# Antibody variants against a four-helix bundle copper-binding protein

The target was a bacterial copper-binding protein folded as a four-helix bundle. Its site was a largely acidic stretch of helices and adjoining loops.

Target sequence: MKSGYEECIKACRECLEACNHCFDKCLMEEEAGMMAECIRLDRECAEMCGYAIQAMTRNSPYAEDICQLCAKVCEACGNECSQHKHDHCQFCAESCFACAEACRKMAS

Starting antibody Fv: VH: QVQLVQSGAEVKKPGASVKVSCKASGYTFTDYIIHWVRQAPGQGLEWMGYIDPYFDKTKYNEKFKGKATMTSDTSASTAYMELSSLRSDDTAVYYCARLEYSGGDWRVYWGQGTTVTVSS VL: DIVMTQSPSTLSASVGDRVTITCKASQSISDFFAWYQQKPGKAPKLLISDADKLQSGVPSRFSGSGSGTEFTLTISSLQPDDFATYFCQQYRTLSLTFGQGTKLEIK

Predicted structure:
């Protein structure tokens, strides 16, 4: 595993966990329909972070390209989640923005 | 029904440390984050940071990095805040609080406060 | 961090007066905003959430307004029980921040 991947993997793992938690919590809200875009992006982001972790841990020749896409997905998820007042949305947004930054560093 | 009960008042000398506890009841401890807020005598409320017991993750106001350490014990449903290298200007009331948006509204549950007095 | 600037720091008024306290945010926080009342020796009490939503049990002489960066708390007819310190607070992010407080003194 390349030096520097460890921090990005950690950020992606934390983001994956936050997005899956936020996904679950959003589905439990009484107005889940108002959370629909947040739910959709949480799923996209968690899956993308998992894929980035896989690519980095096996030293894929596409790891940096995958991290570039992961940064875009995390930023979109963070922007959406940040619009919702719930703690799980705000925590997810923070984790997504940190992950996007870590992924950008890896892709540069 | 939600209650946050803090440990009792502390009097400390400069250079010592103190650990304030905040025992939660009436809800699932790991479902909500706990904020810490201080209030020096005659002063306003100052956010110190939070602990998220679900992720075991903390965030500190930059002012308190190196001064405060926030931890939790999920088996005891208790959050802790430790202040190190105490100085006289650390004299304050320290609150734990559950401050979150739930059920369509902003919900607030404050601990009763813990007075920490630092004097020689 | 989002800075909350509250004014005035101290306000002297008589029973029956209409008083207004303002709070400004360093960036837009939409309506993710609350007002608290605090009496000596007690934890803050939530008065208003979402900028203008009066909490249950809070007298109707209290009202809030604003959105974005500027918010006001109004007490339409000051009562002796309203002698206290008032704080604004944003919850746009998990890094909560408070205004420095307004001490309301009754003449």
């Amino acid at each position: 595993m390349k030096s520097g991947y460890e921090e990005c993997i950690k950020a992606c793992r934390e983001c994956l966990e936050a997005c899956n938690h936020c996904f679950d919590k959003c589905l439990m809200e009484e107005e889940a329909g108002m959370m629909a875009e947040c739910i959709r992006l949480d799923r996209e982001c968690a899956e993308m972070c998992g894929y980035a972790i896989q690519a980095m841990t096996r030293n894929s020749p596409y790891a940096e390209d995958i991290c570039q896409l992961c940064a875009k997905v995390c930023e979109a998820c963070g922007n959406e989640c940040s619009q919702h007042k719930h703690d799980h949305c705000q925590f997810c947004a923070e984790s997504c923005f940190a992950c996007a930054e870590a992924c950008r560093k890896m892709a540069s | 029904q939600v209650q946050l009960v803090q440990s009792g008042a502390e009097v400390k000398k400069p250079g010592a440390s103190v650990k304030v506890s905040c025992k939660a009841s009436g809800y699932t401890f790991t479902d909500y984050i706990i904020h810490w807020v201080r209030q020096a005598p005659g002063q306003g409320l100052e956010w110190m940071g939070y602990i998220d017991p679900y992720f075991d993750k903390t965030k500190y106001n930059e002012k308190f990095k190196g001064k405060a350490t926030m931890t939790s014990d999920t088996s005891a449903s208790t959050a802790y805040m430790e202040l190190s290298s105490l100085r006289s200007d650390d004299t304050a009331v320290y609150y734990c609080a559950r401050l979150e948006y739930s059920g369509g509204d902003w919900r607030v549950y404050w601990g009763q406060g813990t007075t920490v007095t630092v004097s020689s | 961090d989002i800075v909350m600037t509250q004014s005035p720091s101290t306000l002297s008024a008589s029973v029956g007066d209409r008083v207004t306290i303002t709070c400004k945010a360093s960036q837009s926080i939409s309506d993710f905003f609350a007002w608290y009342q605090q009496k000596p020796g007690k934890a803050p009490k939530l008065l208003i959430s979402d900028a203008d939503k009066l909490q249950s049990g809070v007298p109707s002489r209290f009202s809030g307004s604003g959105s974005g960066t500027e918010f006001t708390l109004t007490i339409s007819s000051l009562q002796p029980d309203d002698f206290a310190t008032y704080f604004c607070q944003q919850y746009r992010t998990l890094s909560l921040t408070f205004g420095q407080g307004t001490k309301l003194e009754i003449k």

All structures and outcomes here were predicted by computation, and none was measured. Numbering is sequential along each chain. Antibody residues are marked heavy or light, and all others belong to the target.

## The heavy chain around target Asp87 and Phe91

The first mutant was heavy I33F + heavy D52E + light F33L. Heavy Ile33 had grazed Asp87, heavy Asp52 had grazed Phe91, and light Phe33 had no lasting contact. Note on this set: predicted affinity improved, and it became the baseline. Heavy Phe33 lay against Asp87 and Phe91, and heavy Glu52 against Phe91. The larger side chains may have filled space, though none was tried alone.

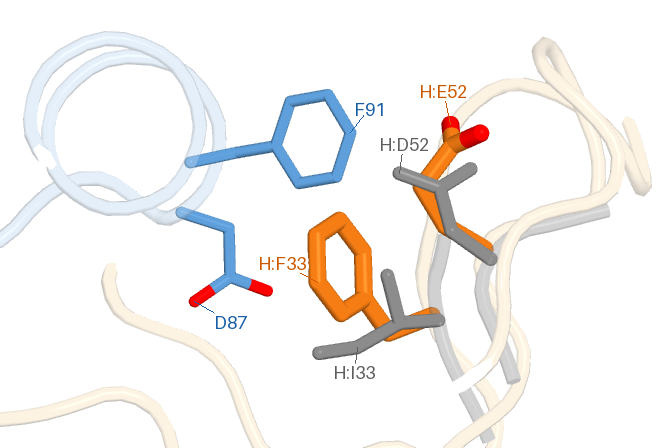
Heavy I33F + heavy D52E beside target Asp87 and Phe91, with old side chains gray, new ones orange and target residues blue. The close-ups each come from a single predicted structure, whose polar contacts are dashed; the discussion ignores those that don't recur across predictions.

Heavy Y54W + heavy F55Y + light R92H altered the ring on His21, the ring spanning Glu17, Ala18, His21 and Phe91, and a hydrogen bond to the Ser82 backbone. A quick computed pass suggested much weaker binding. No reliable pose emerged to show why.

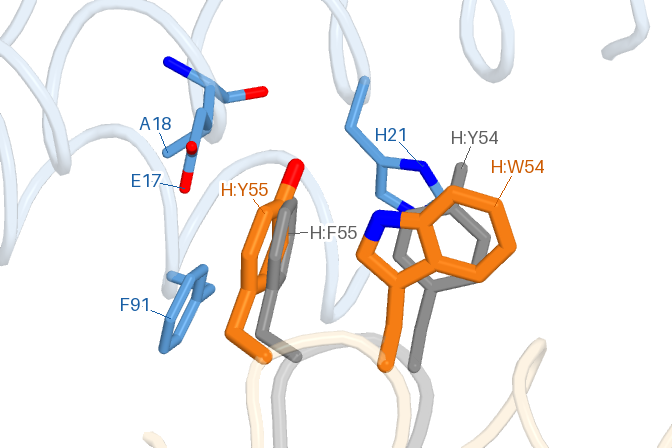
Heavy F55Y + heavy Y54W beside target Glu17, Ala18, His21 and Phe91.

## CDR-H3 and the target's loops

Heavy E100H + heavy D105E changed one residue that brushed Asp87 and another without stable contact. Under this pair, the modelled interface became stronger, and both substitutions joined the baseline. Heavy His100 still only brushed Asp87, but the heavy Gly104 backbone gained a hydrogen bond to Glu31. The loop may have settled differently.

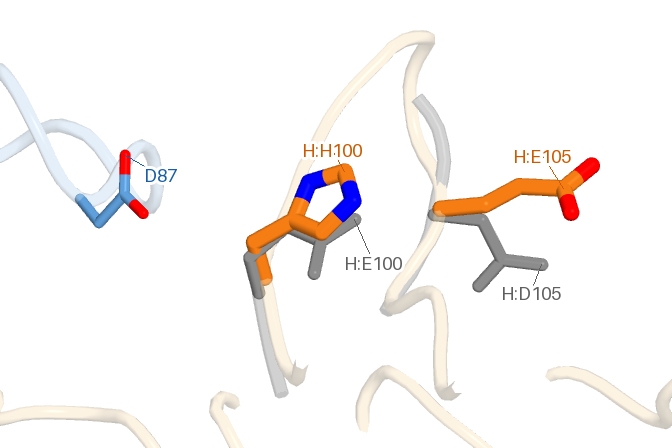
Heavy E100H + heavy D105E with target Asp87.

Heavy H100R + heavy G104K + light D50Q replaced that histidine, the glycine bonded to Glu31, and a salt-bridge partner of Lys85. For this mutant, the model expected binding to fall sharply. Its placement was too uncertain to reveal a cause.

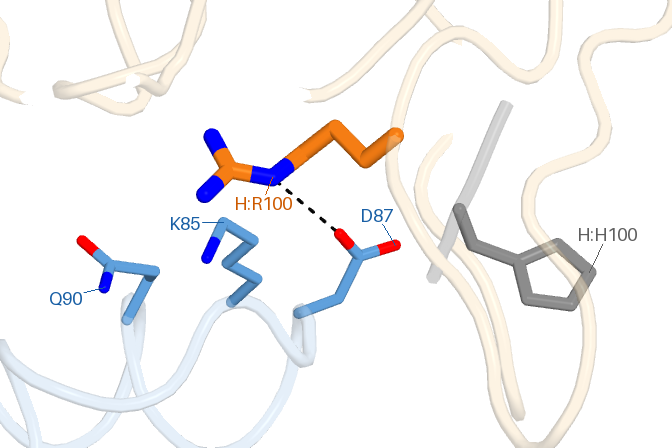
Heavy H100R beside target Lys85, Asp87 and Gln90.

Heavy Y101E + light F32W + light Y91Q changed three rings resting on Lys85, the first also on His86. With these, predicted association deteriorated. Light Trp32 spread over Gln83, His84, Lys85 and Gln90, and light Gln91 hydrogen-bonded to Lys85, but heavy Glu101 merely skimmed His86 and the Glu31 bond disappeared. Trading a ring for an acid near an acidic surface may have outweighed the gains.

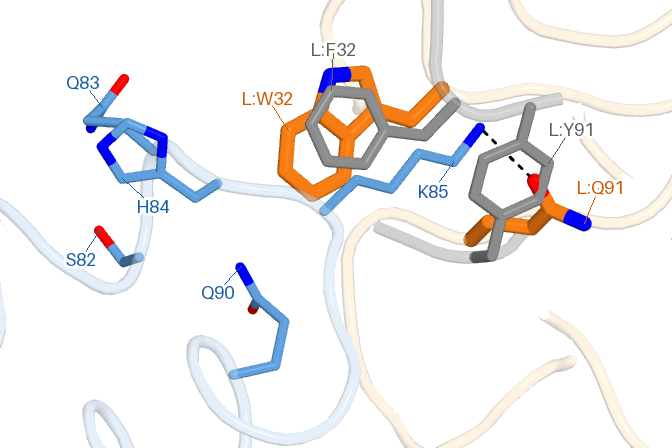
Light F32W + light Y91Q beside target Gln83, His84, Lys85 and Gln90.

Heavy Y101R + heavy S102D replaced the tyrosine on Lys85 and His86 and a serine skimming Glu29, Glu31 and His86. Note on this pair: predicted affinity weakened greatly. No dependable pose resulted, though each new charge might have met a like charge on the target.

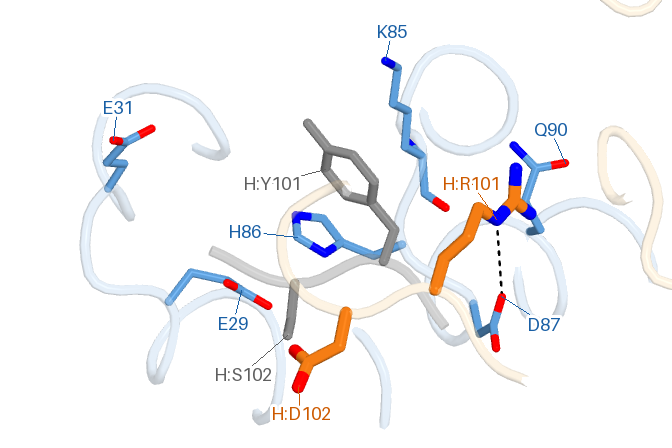
Heavy Y101R + heavy S102D beside target Glu29, Glu31, Lys85 and His86.

## The helical face and the acidic loop

Heavy F55N + heavy G104H + light F32D changed the ring over Ala18 and Phe91, the glycine bonded to Glu31, and a ring on Lys85. On a quick pass, modelled binding suffered badly. The pose was unresolved, leaving lost aromatic packing as only a plausible cause.

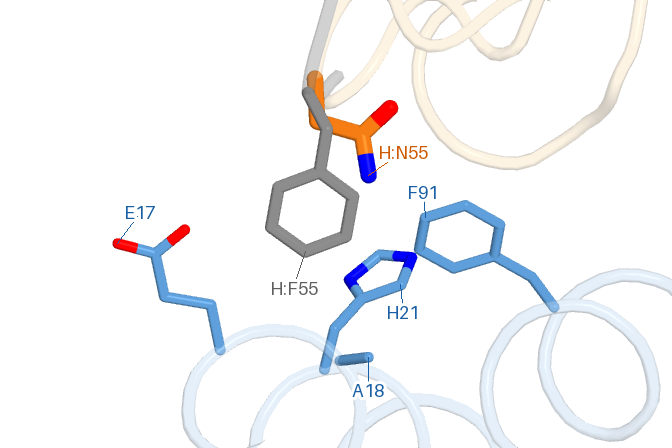
Heavy F55N beside target Glu17, Ala18, His21 and Phe91.

Heavy F33I + heavy G103L removed the ring on Asp87 and Phe91 and enlarged a glycine skirting Glu29, Glu30 and Glu31. Under these substitutions, the predicted interface became weaker. Heavy Ile33 hardly reached Asp87 and the Glu31 bond was lost, although heavy Tyr50 gained contacts with Phe91 and Glu94. Leucine may have displaced CDR-H3.

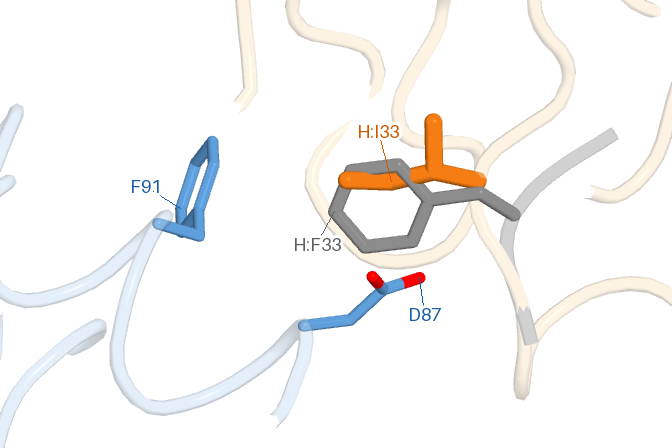
Heavy F33I beside target Asp87 and Phe91.

Heavy Y54L + heavy G103D + light Y91T replaced tyrosines on His21 and Lys85 and the same glycine. For this trio, the model expected a steep fall in binding and gave no trustworthy pose. Lost rings, or an aspartate facing glutamates, could have been responsible.

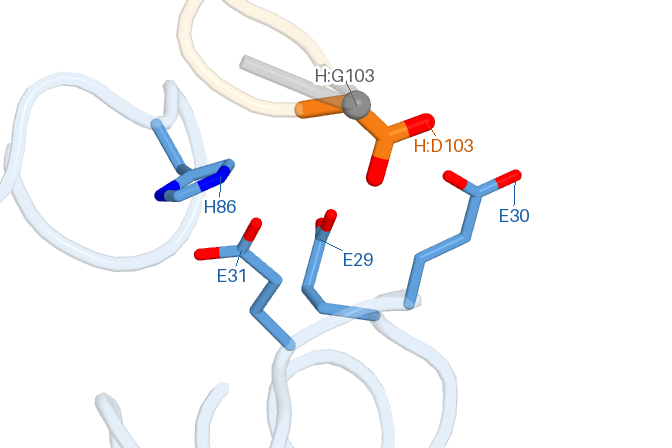
Heavy G103D beside target Glu29, Glu30, Glu31 and His86.

## Salt bridges and neighbouring rings

Heavy D31W + heavy Y101L changed the salt-bridge partner of Lys25 and the ring on Lys85 and His86. With this pair, computed association deteriorated severely. Heavy Leu101 kept Lys85 contact and bonded to Asp87 through its backbone, but heavy Trp31 scarcely met Lys25, and light Asp50 lost its bridge to Lys85. The new hydrogen bonds apparently could not replace the charge pairs.

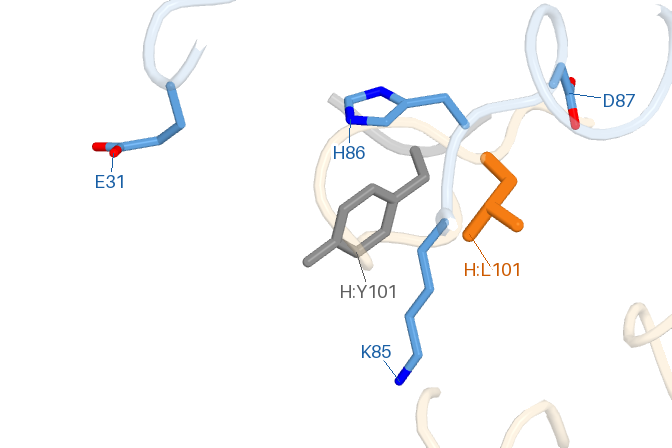
Heavy Y101L beside target Glu31, Lys85, His86 and Asp87.

Next came heavy K57W + light R92N + light T93Y. The lysine had bridged to Glu14 and touched Phe91, the arginine had bonded to Ser82, and the threonine had grazed Gln90. Note on this mutant: expected affinity dropped far. Heavy Trp57 covered Glu17, Ala18, His21 and Phe91, and light Asn92 bonded to Lys85. Heavy Tyr54 lost His21 and heavy Phe55 lost Ala18 and Phe91, suggesting that tryptophan crowded out its neighbours.

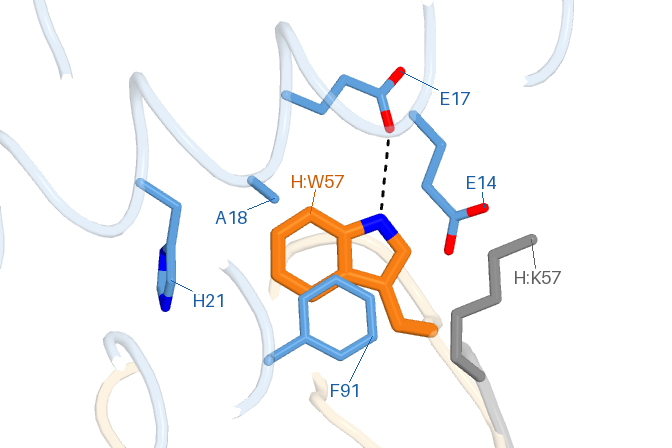
Heavy K57W beside target Glu14, Glu17, Ala18, His21 and Phe91.

Heavy E52V + heavy F55K + heavy Y101W altered a now marginal Phe91 contact, the ring over Ala18 and Phe91, and the ring on Lys85 and His86. A quick pass predicted much poorer binding. Heavy Val52 and heavy Trp101 kept similar contacts, while heavy Lys55 exchanged packing for a salt bridge to Glu17, and the Glu31 bond vanished. The partly nonpolar patch probably suited a ring better than a charge.

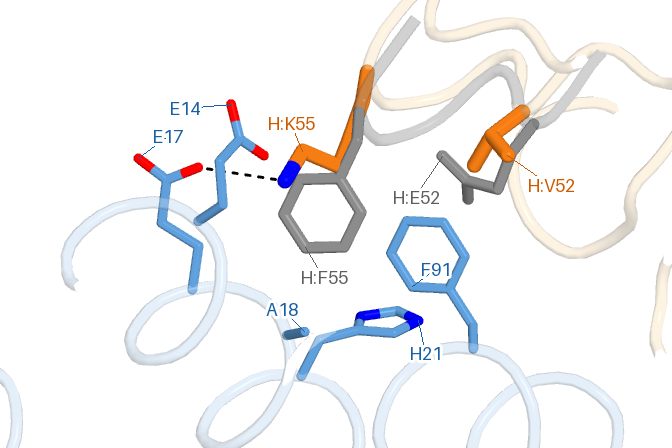
Heavy F55K + heavy E52V beside target Glu17, Ala18, His21 and Phe91.

## Both chains along target Ser82 to Glu94

Heavy F33I + heavy H100E + heavy G103L changed the ring on Asp87 and Phe91, the histidine near Asp87, and the glycine by the acidic loop. Under this set, the computed interface became weaker. Heavy Glu100 pressed against Asp87, heavy Ile33 only grazed it, and heavy Leu103 had no stable contact. Adjacent acids and the loss of the Glu31 bond were both possible causes.

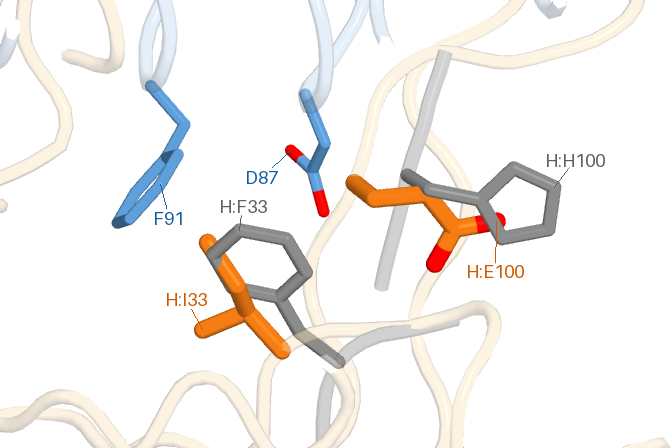
Heavy F33I + heavy H100E beside target Asp87 and Phe91.

Light D50Y + light T93L + light L94N replaced a salt bridge to Lys85, a faint Gln90 contact, and a leucine against Asp87, Gln90 and Phe91. For these, the model expected binding to fall heavily. Light Tyr50 hydrogen-bonded to Lys85, the light Leu93 backbone to Gln90, and light Asn94 to the Asp87 backbone. These bonds probably did not repay the lost charge pair and nonpolar cover on Phe91.

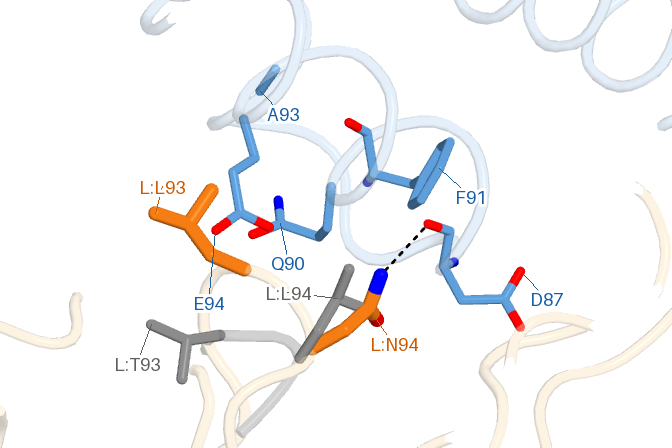
Light L94N + light T93L beside target Asp87, Gln90, Phe91 and Glu94.

Heavy Y101S + heavy G103R + light R92G changed the ring on Lys85 and His86, the glycine by the acidic loop, and the arginine bonded to Ser82. With them, modelled association worsened greatly. Heavy Arg103 lay against Glu30, heavy Ser101 kept only Lys85, and light Gly92 brushed Gln90. Losing His86 packing and the Ser82 and Glu31 bonds likely contributed.

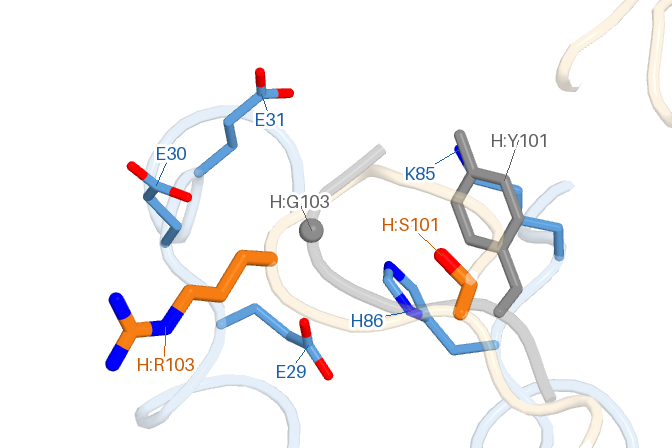
Heavy Y101S + heavy G103R beside target Glu30, Glu31, Lys85 and His86.

Heavy D31E + light R92H + light L94S altered the Lys25 bridge, the Ser82 bond, and the leucine against Asp87, Gln90 and Phe91. Note on this combination: predicted affinity was far weaker. Without a credible pose, contacts could not explain it.

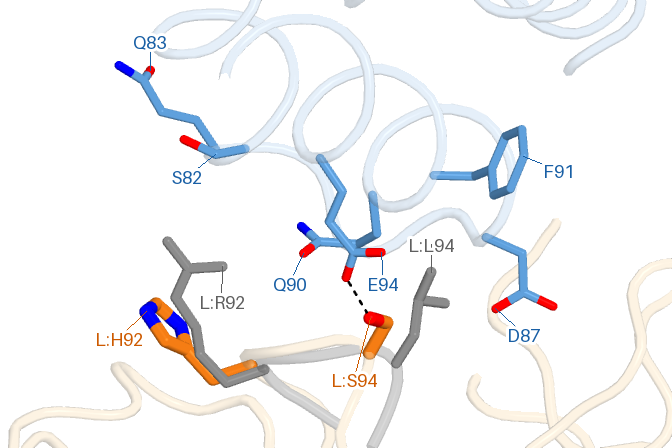
Light L94S + light R92H beside target Ser82, Asp87, Gln90 and Phe91.

Heavy F33I + heavy D56E + heavy W106L replaced the ring on Asp87 and Phe91 and two residues without lasting target contact. On a quick pass, it seemed to help predicted binding, and it became the baseline. Heavy Ile33 now touched Asp87 and hydrogen-bonded to it through the backbone. Heavy Tyr50 bonded to Glu94, and the Glu31 bond moved from heavy Gly104 to heavy Gly103. Heavy Glu56 and heavy Leu106 made no steady contact, so any effect of theirs probably came through loop shape.

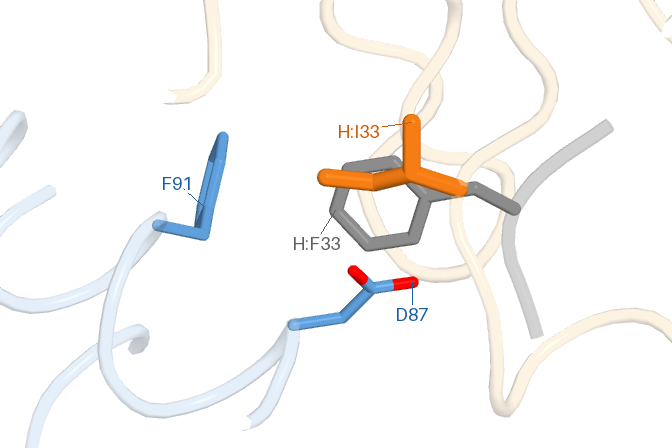
Heavy F33I beside target Asp87 and Phe91.

## The whole interface

That mutant was the best overall and was predicted to bind far better than the start. It carried heavy D52E + D56E + E100H + D105E + W106L and light F33L, with heavy position 33 back at isoleucine.

Final sequence: VH: QVQLVQSGAEVKKPGASVKVSCKASGYTFTDYIIHWVRQAPGQGLEWMGYIEPYFEKTKYNEKFKGKATMTSDTSASTAYMELSSLRSDDTAVYYCARLHYSGGELRVYWGQGTTVTVSS VL: DIVMTQSPSTLSASVGDRVTITCKASQSISDFLAWYQQKPGKAPKLLISDADKLQSGVPSRFSGSGSGTEFTLTISSLQPDDFATYFCQQYRTLSLTFGQGTKLEIK

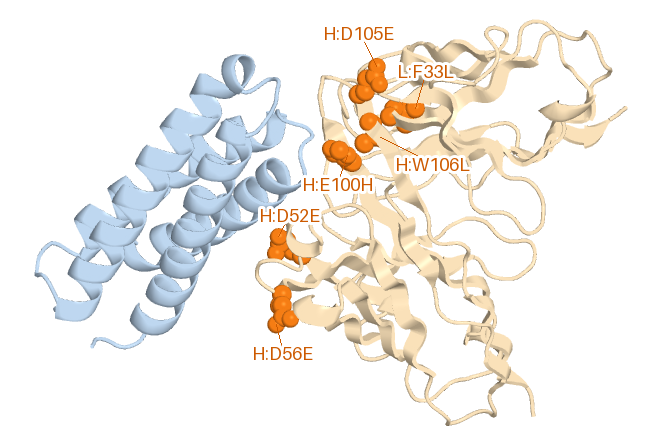
The final complex, with the target pale blue, the antibody pale orange and side chains differing from the start as orange spheres.

The predictions favored aromatic and nonpolar cover on the helices: heavy Tyr54 on His21, heavy Phe55 across Glu17, Ala18, His21 and Phe91, and light Leu94 against Gln90, Phe91 and Glu94. Around Lys85, they favored the rings of heavy Tyr101, light Phe32 and light Tyr91, together with the acids light Asp31 and light Asp50.

Complementary charges paired heavy Asp31 with Lys25, heavy Lys57 with Glu14, and heavy Lys59 with Glu94. Hydrogen bonds linked light Arg92 to Ser82, heavy Tyr50 to Glu94, and a CDR-H3 glycine backbone to Glu31. Heavy position 33 accepted isoleucine or phenylalanine, depending on the accompanying substitutions.

The predictions disfavored mutants that replaced heavy Gly103 or heavy Gly104, made the packing residues polar, or swapped salt-bridging residues for bulky rings, even when new contacts formed. Because substitutions always came in groups, each single-position preference remained an inference.